Side-chain requirements of a nanobody directed at a polyketide cyclase/dehydrase

The site considered here on a polyketide cyclase/dehydrase is largely nonpolar, with a few charged residues among leucines, isoleucines and phenylalanines on helices, strands and loops. Such a surface offers few directional bonds, so a binder must bury it through complementary shape without stranding a charge away from water. All structures and binding outcomes below are computed, and none is measured.

Target sequence: MKEIRTEIVIDAAVNEVWSILTDFSRHGEWNPFIRKVSGELCQGAQLQVVLGPPGKRAMRFKPIVQLVEPEKAFRWLGHLFVSGLFDGEHIFELETAGKNATRFIQREKFNGILVGIFRKSLDTDIKSGFIAMNEALKKEAEKSSRQS

Starting nanobody (VHH): DVQLVESGGGLVQPGGSLRLSCAASGFTLGNWLMGWFRQAPGKEREFIGAIRTSTGRTYYAVSEKGRFTISRDNSKNTLYLQMNSLRPEDTAVYYCAATDLDGRYGKFLIQFDYWGQGTLVTVSS

A model of the two together, with the target as the first chain:
Amino acid sequence: MKEIRTEIVIDAAVNEVWSILTDFSRHGEWNPFIRKVSGELCQGAQLQVVLGPPGKRAMRFKPIVQLVEPEKAFRWLGHLFVSGLFDGEHIFELETAGKNATRFIQREKFNGILVGIFRKSLDTDIKSGFIAMNEALKKEAEKSSRQS
Amino acid sequence: DVQLVESGGGLVQPGGSLRLSCAASGFTLGNWLMGWFRQAPGKEREFIGAIRTSTGRTYYAVSEKGRFTISRDNSKNTLYLQMNSLRPEDTAVYYCAATDLDGRYGKFLIQFDYWGQGTLVTVSS
Repeated sequence: MKEIRTEIVIDAAVNEVWSILTDFSRHGEWNPFIRKVSGELCQGAQLQVVLGPPGKRAMRFKPIVQLVEPEKAFRWLGHLFVSGLFDGEHIFELETAGKNATRFIQREKFNGILVGIFRKSLDTDIKSGFIAMNEALKKEAEKSSRQS
Repeated sequence: DVQLVESGGGLVQPGGSLRLSCAASGFTLGNWLMGWFRQAPGKEREFIGAIRTSTGRTYYAVSEKGRFTISRDNSKNTLYLQMNSLRPEDTAVYYCAATDLDGRYGKFLIQFDYWGQGTLVTVSS
């Protein structure tokens, strides 16, 4: 029903961006929006994710991995609290943007009976968190890529 | 310090009615979402319904179609759940929950920040 979409161009090759994005053990080191991700990135696996942007309380949820396409995309689907209340499919996509450049697209599709009442948070706090994550991923990947 | 205390649970016969109360304290006037959830043994917590305090607008899970009514008494800072035509499958611990919709410290994503301890409802002959 509701979708948030952000994107950013990262001056690093797709494989380098993918490596950082999928190294779940290090998310807390660079990612200002996702403090922790644990579990196996494979279709059908249940992950544990801790969200905690600056100035906010952390929230834990247990999404199920829906799709993994190495160096192209992965998705997970979860619900906050109870099914049907607020469900989210989070989508991470990478596209080549030329030699040593990657377009990173972060999307989430929201469904549930309370999605409309939280619209302000989705359009402000959540979207800003995605943007902050995008900028942090760019910084981390370009630091590694610029070693020449 | 927002605190929520549920009361009114107990044993009731099938077909009976029960009104649960949720007394809120530490609560300032504002734009809040307050709601009722329940959890039966061995099952996931289930959403029943919610009310937006600033407008009185209510939201209900489809499964509770017309049997349950959420209301609020602003003068007593109390949320109610009126349950009618009770069935054995309504047996659960019922929880009151609340969150400040205007968002401040502790309000991150879509979550209910404050929860009560729960009150047990048993529907049995």

Numbering runs sequentially along each chain and follows no antibody scheme. Every replacement is in the binder and is made on the reference, the best design so far, which is initially the starting nanobody.

(1) G106W and I110V alter CDR3, where G106 grazes target R57 and I110 rests against target F86 and F118. The design is predicted to bind more weakly. It yields no reliable pose, so lost packing at 110 cannot be distinguished from crowding at 106.

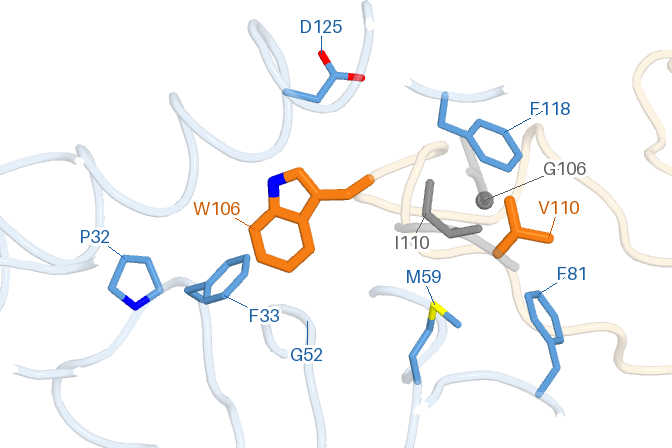
I110V and G106W, with old side chains gray, new ones orange, and target residues, including M59, F81 and F118, blue. In every panel, a dashed line is a polar contact in that particular model; the text goes by what most predictions agree on, which may be fewer bonds.

(2) Y59N replaces a CDR2 tyrosine lying on target L114 and I117, while Y105I replaces one that only brushes target R57. Predicted affinity is lower. The binding geometry is uncertain, but a small polar asparagine plausibly covers the two aliphatic residues poorly.

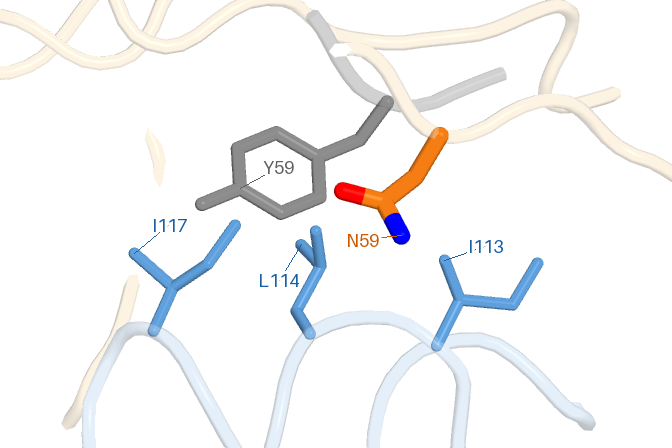
Y59N beside target I113, L114 and I117.

(3) Y59L changes the same tyrosine, together with L33M in CDR1, where leucine touches target I117 and F118. The pair underperforms in silico. No dependable structure emerges, though the result suggests that nonpolar character alone is insufficient at one or both positions.

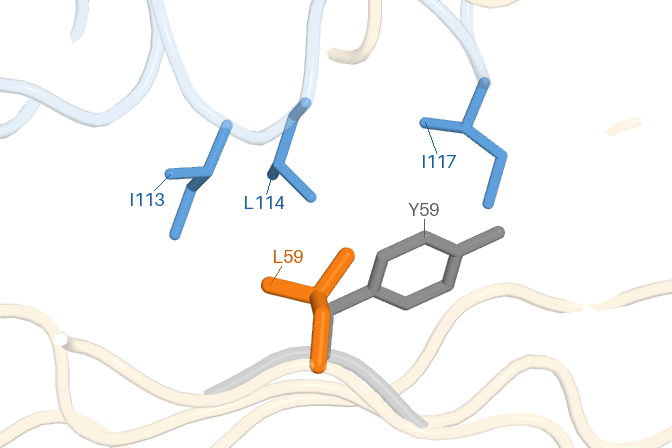
Y59L, laid onto the reference pose, near target I113, L114 and I117.

(4) Y59I again alters the partner of target L114 and I117, and Q111V replaces a glutamine contacting target M59 and F81. Predicted affinity decreases, and the new contacts are unresolved. Both new side chains branch close to the backbone, which may fit poorly at either site.

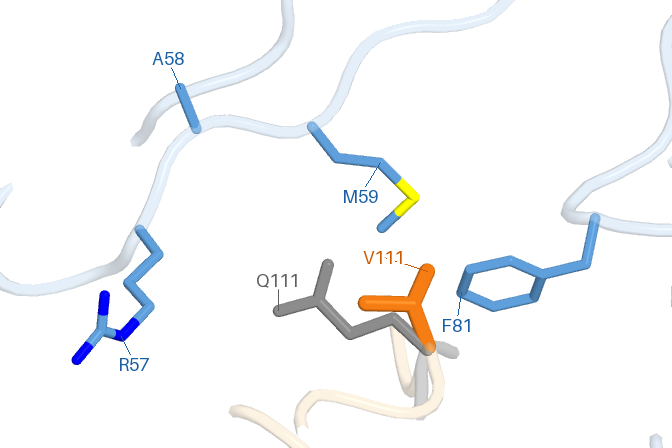
Q111V, superposed on the reference pose, with target R57, A58, M59 and F81.

(5) T99H changes a residue with no consistent target contact, and F108N removes a ring lying against target F33 and P53. This design is predicted to bind more tightly and becomes the reference. The pose shifts: H99 meets target F118, N108 skims target R57 and A58, and binder L109 trades target L51 and M59 for P53 and D125. The histidine's ring contact or the repositioning could be responsible, but neither replacement is isolated.

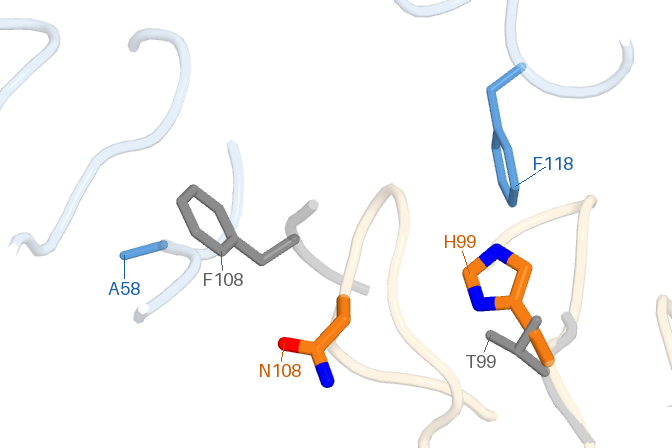
T99H and F108N near target A58 and F118, with the old binder laid onto the new pose.

(6) K107Q removes a positive charge pressed against target R57, while L109R introduces one where leucine touches target P53, D125 and I126. Weaker binding is predicted, with no trustworthy pose. The cost of partly burying arginine may outweigh any relief of repulsion at 107.

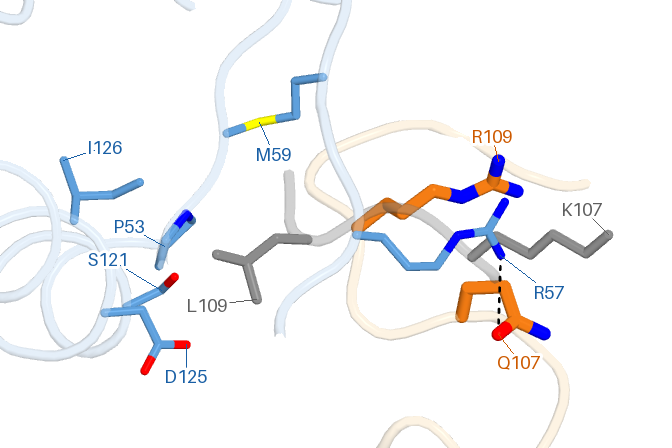
K107Q and L109R among target P53, R57, D125 and I126.

(7) Y59N is now paired with L101V; the tyrosine covers target L114 and I117, and the leucine meets target F118. The design underperforms the reference in silico. Its placement is unclear, but both replacements shrink side chains and probably leave this helical patch less well covered.

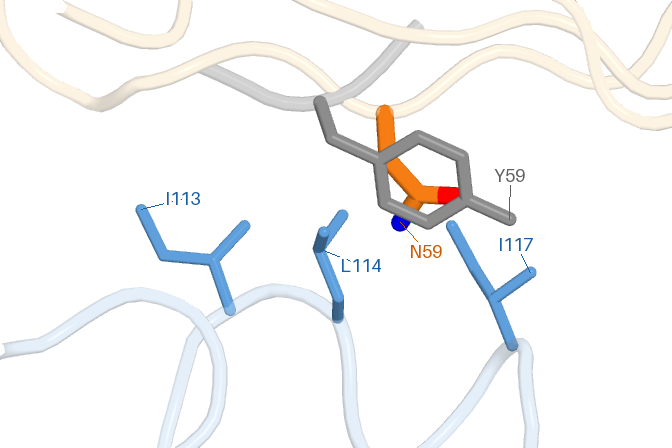
Y59N with target I113, L114 and I117.

(8) L33F enlarges a leucine set among target L114, I117 and F118, and Q111R replaces a glutamine now touching target L80. Predicted affinity falls sharply. Without a credible pose, crowding at the helix and a charge beside nonpolar surface both remain possible causes.

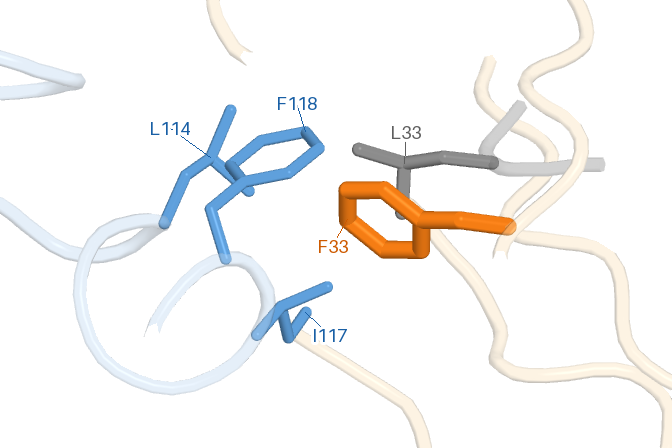
Binder replacement L33F against target L114, I117 and F118.

(9) I110L alone alters a residue surrounded by target M59, L80, F81, F86, F118 and I126. Predicted affinity is essentially unchanged, and the reference keeps isoleucine. Leucine retains these contacts except F81 and I126, while binder L109 regains target M59, so the pocket appears to accommodate either isomer in this setting.

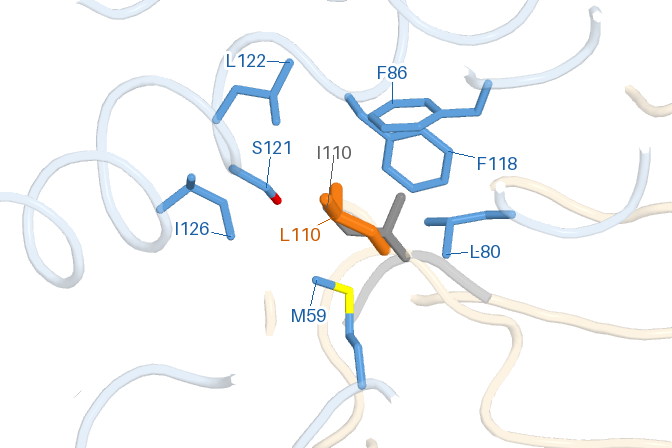
I110L amid target M59, L80, F86 and F118.

(10) K107N replaces the lysine beside target R57, and L109F the leucine on target P53, D125 and I126. The design outperforms the reference in silico, and both replacements are carried forward. N107 forms a main-chain hydrogen bond with the backbone of target R57. F109 keeps leucine's partners, adds target G52, K56 and M59, and makes a backbone hydrogen bond to target S121. Elsewhere, target F81 passes from binder I110 to F37, and binder F47 loses target I113. Broader packing and relief of charge repulsion may both contribute.

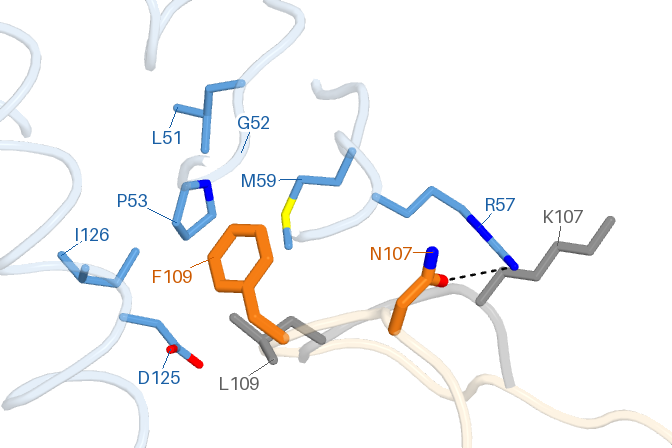
K107N and L109F with target G52, P53, R57, M59 and I126.

(11) L101D and F112R put charges in place of a leucine on target I117 and F118 and a phenylalanine on target F81. The design is predicted to bind far more weakly. No pose is well defined; the likely penalty is stripping water from charged groups against nonpolar partners.

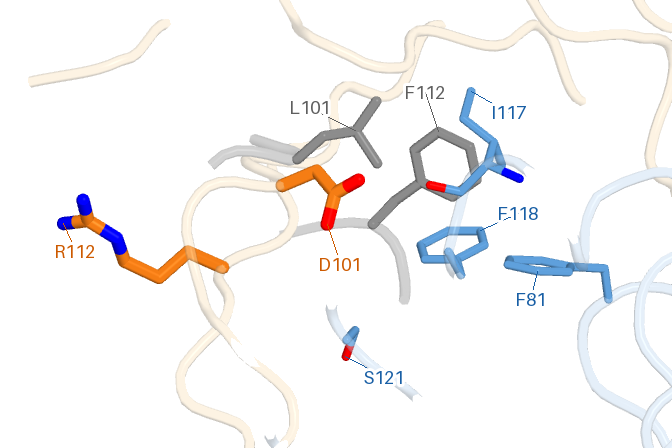
L101D and F112R, overlaid on the reference pose, near target F81, I117 and F118.

(12) Y59L removes the ring on target I113, L114 and I117, and F109L the ring spanning target P53, M59, I126 and their neighbours. Predicted affinity is much lower. The complex cannot be modelled reliably, but leucine presumably lacks the contact area of one or both rings.

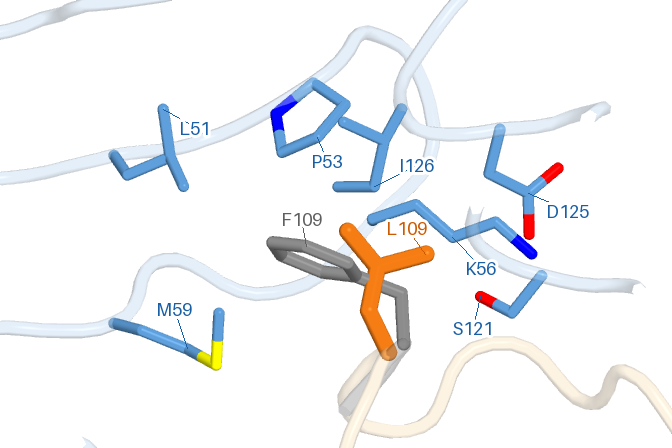
F109L beside target P53, K56, M59 and I126.

(13) I110M puts an unbranched chain where isoleucine touches target L80, F86, F118 and I126. Binding is predicted to weaken. Methionine exchanges target I126 for S121 and L122, while binder F109 loses target K56 and its hydrogen bond to S121. The longer chain seems to disturb its neighbour.

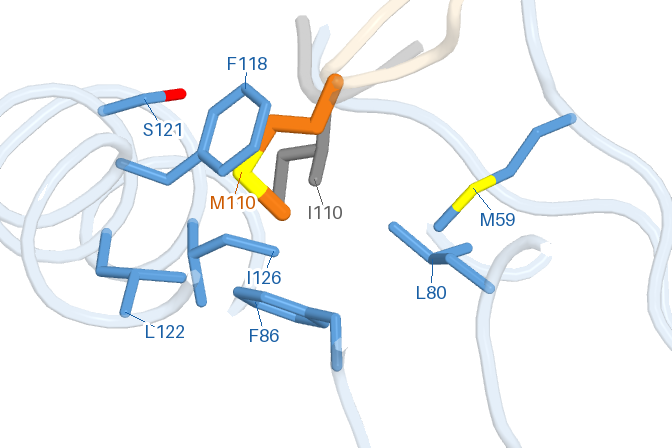
I110M among target L80, F86, F118, S121 and L122.

(14) Q111G deletes a side chain that now rests on target M59. Predicted affinity increases, making this design the reference. Glycine itself only grazes target L80, F81 and F118. However, binder F109 gains target L51 while losing D125, and binder I110 gains target M59 and F61 while losing I126. Less bulk or greater backbone freedom probably lets these neighbours settle against the target's strands.

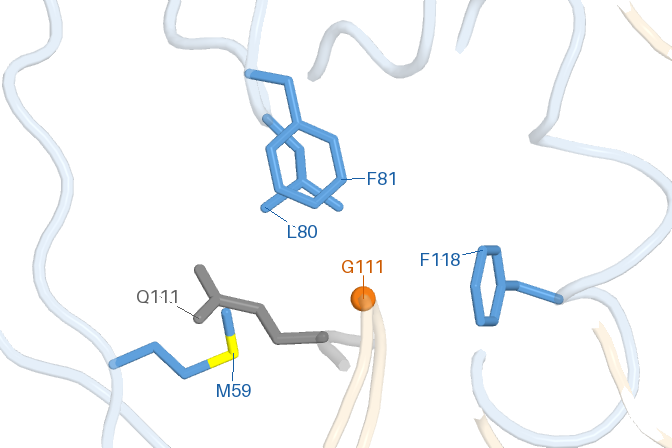
Q111G with target M59, L80, F81 and F118.

(15) F109V shrinks the residue contacting target L51, G52, P53, K56, M59, F61 and I126. The design underperforms in silico. Valine keeps the backbone hydrogen bond to target S121 and touches D125, but misses L51, G52, M59 and F61; binder I110 also loses target F61 as nearby contacts rearrange. This single replacement suggests that the ring's reach toward the strands matters.

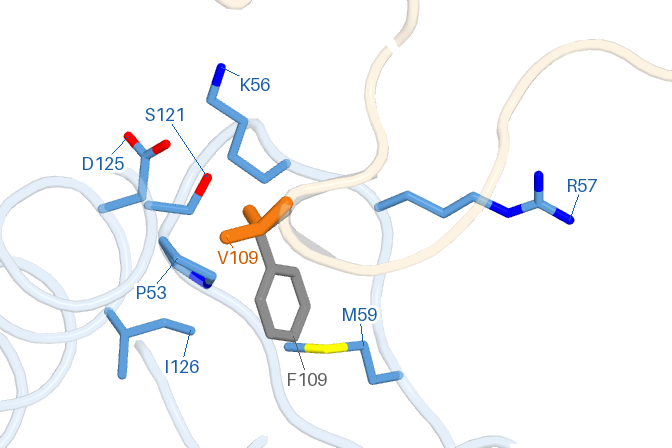
F109V near target P53, K56, S121, D125 and I126.

(16) N107A changes the residue touching target K56 and bonded to R57, while I110L changes the one on target M59, F61, L80, F86 and F118. Predicted affinity decreases. Alanine preserves the backbone bond but leans on target R57 instead of K56, and leucine loses target F61 and L80. Since I110L is neutral in design 9, the cost may lie with alanine or with a more selective fit beside binder G111.

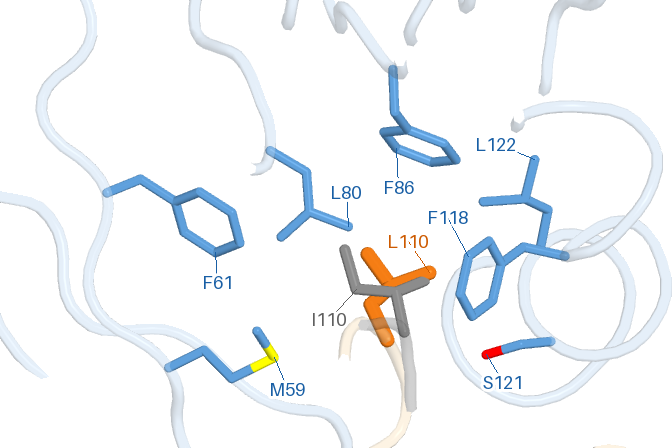
I110L with target M59, F61, L80, F86 and F118.

Design 14 is the best overall, carrying T99H, K107N, F108N, L109F and Q111G. It is predicted to bind far more tightly than the starting nanobody, although its modelled interface is only moderately certain.

Final sequence: DVQLVESGGGLVQPGGSLRLSCAASGFTLGNWLMGWFRQAPGKEREFIGAIRTSTGRTYYAVSEKGRFTISRDNSKNTLYLQMNSLRPEDTAVYYCAAHDLDGRYGNNFIGFDYWGQGTLVTVSS

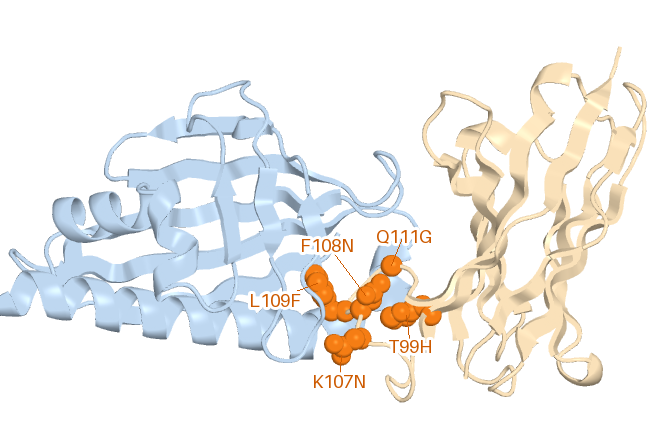
The whole final complex, with the target pale blue, the binder pale orange, and side chains that differ from the start as orange spheres.

The predictions favor a binder whose CDR3 carries an aromatic ring at 109 and a branched aliphatic residue, preferably isoleucine, at 110, both reaching target M59 and F61, with glycine at 111. Single replacements support these preferences. Histidine at 99, on target F118, and neutral asparagines at 107 and 108, near target R57, are favored only as parts of pairs.

Around this core, the favored design keeps binder L33, Y59 and L101 on the helical patch around target I117, and phenylalanines at 37, 47 and 112 on target F81 and L85. Every design lacking Y59 has lower predicted affinity, though each also carries another replacement. The predictions argue against a smaller residue at 109 or methionine at 110 and, less directly, against extra bulk at 33, a positive charge at 107, or charges facing nonpolar surface at 101, 109, 111 and 112.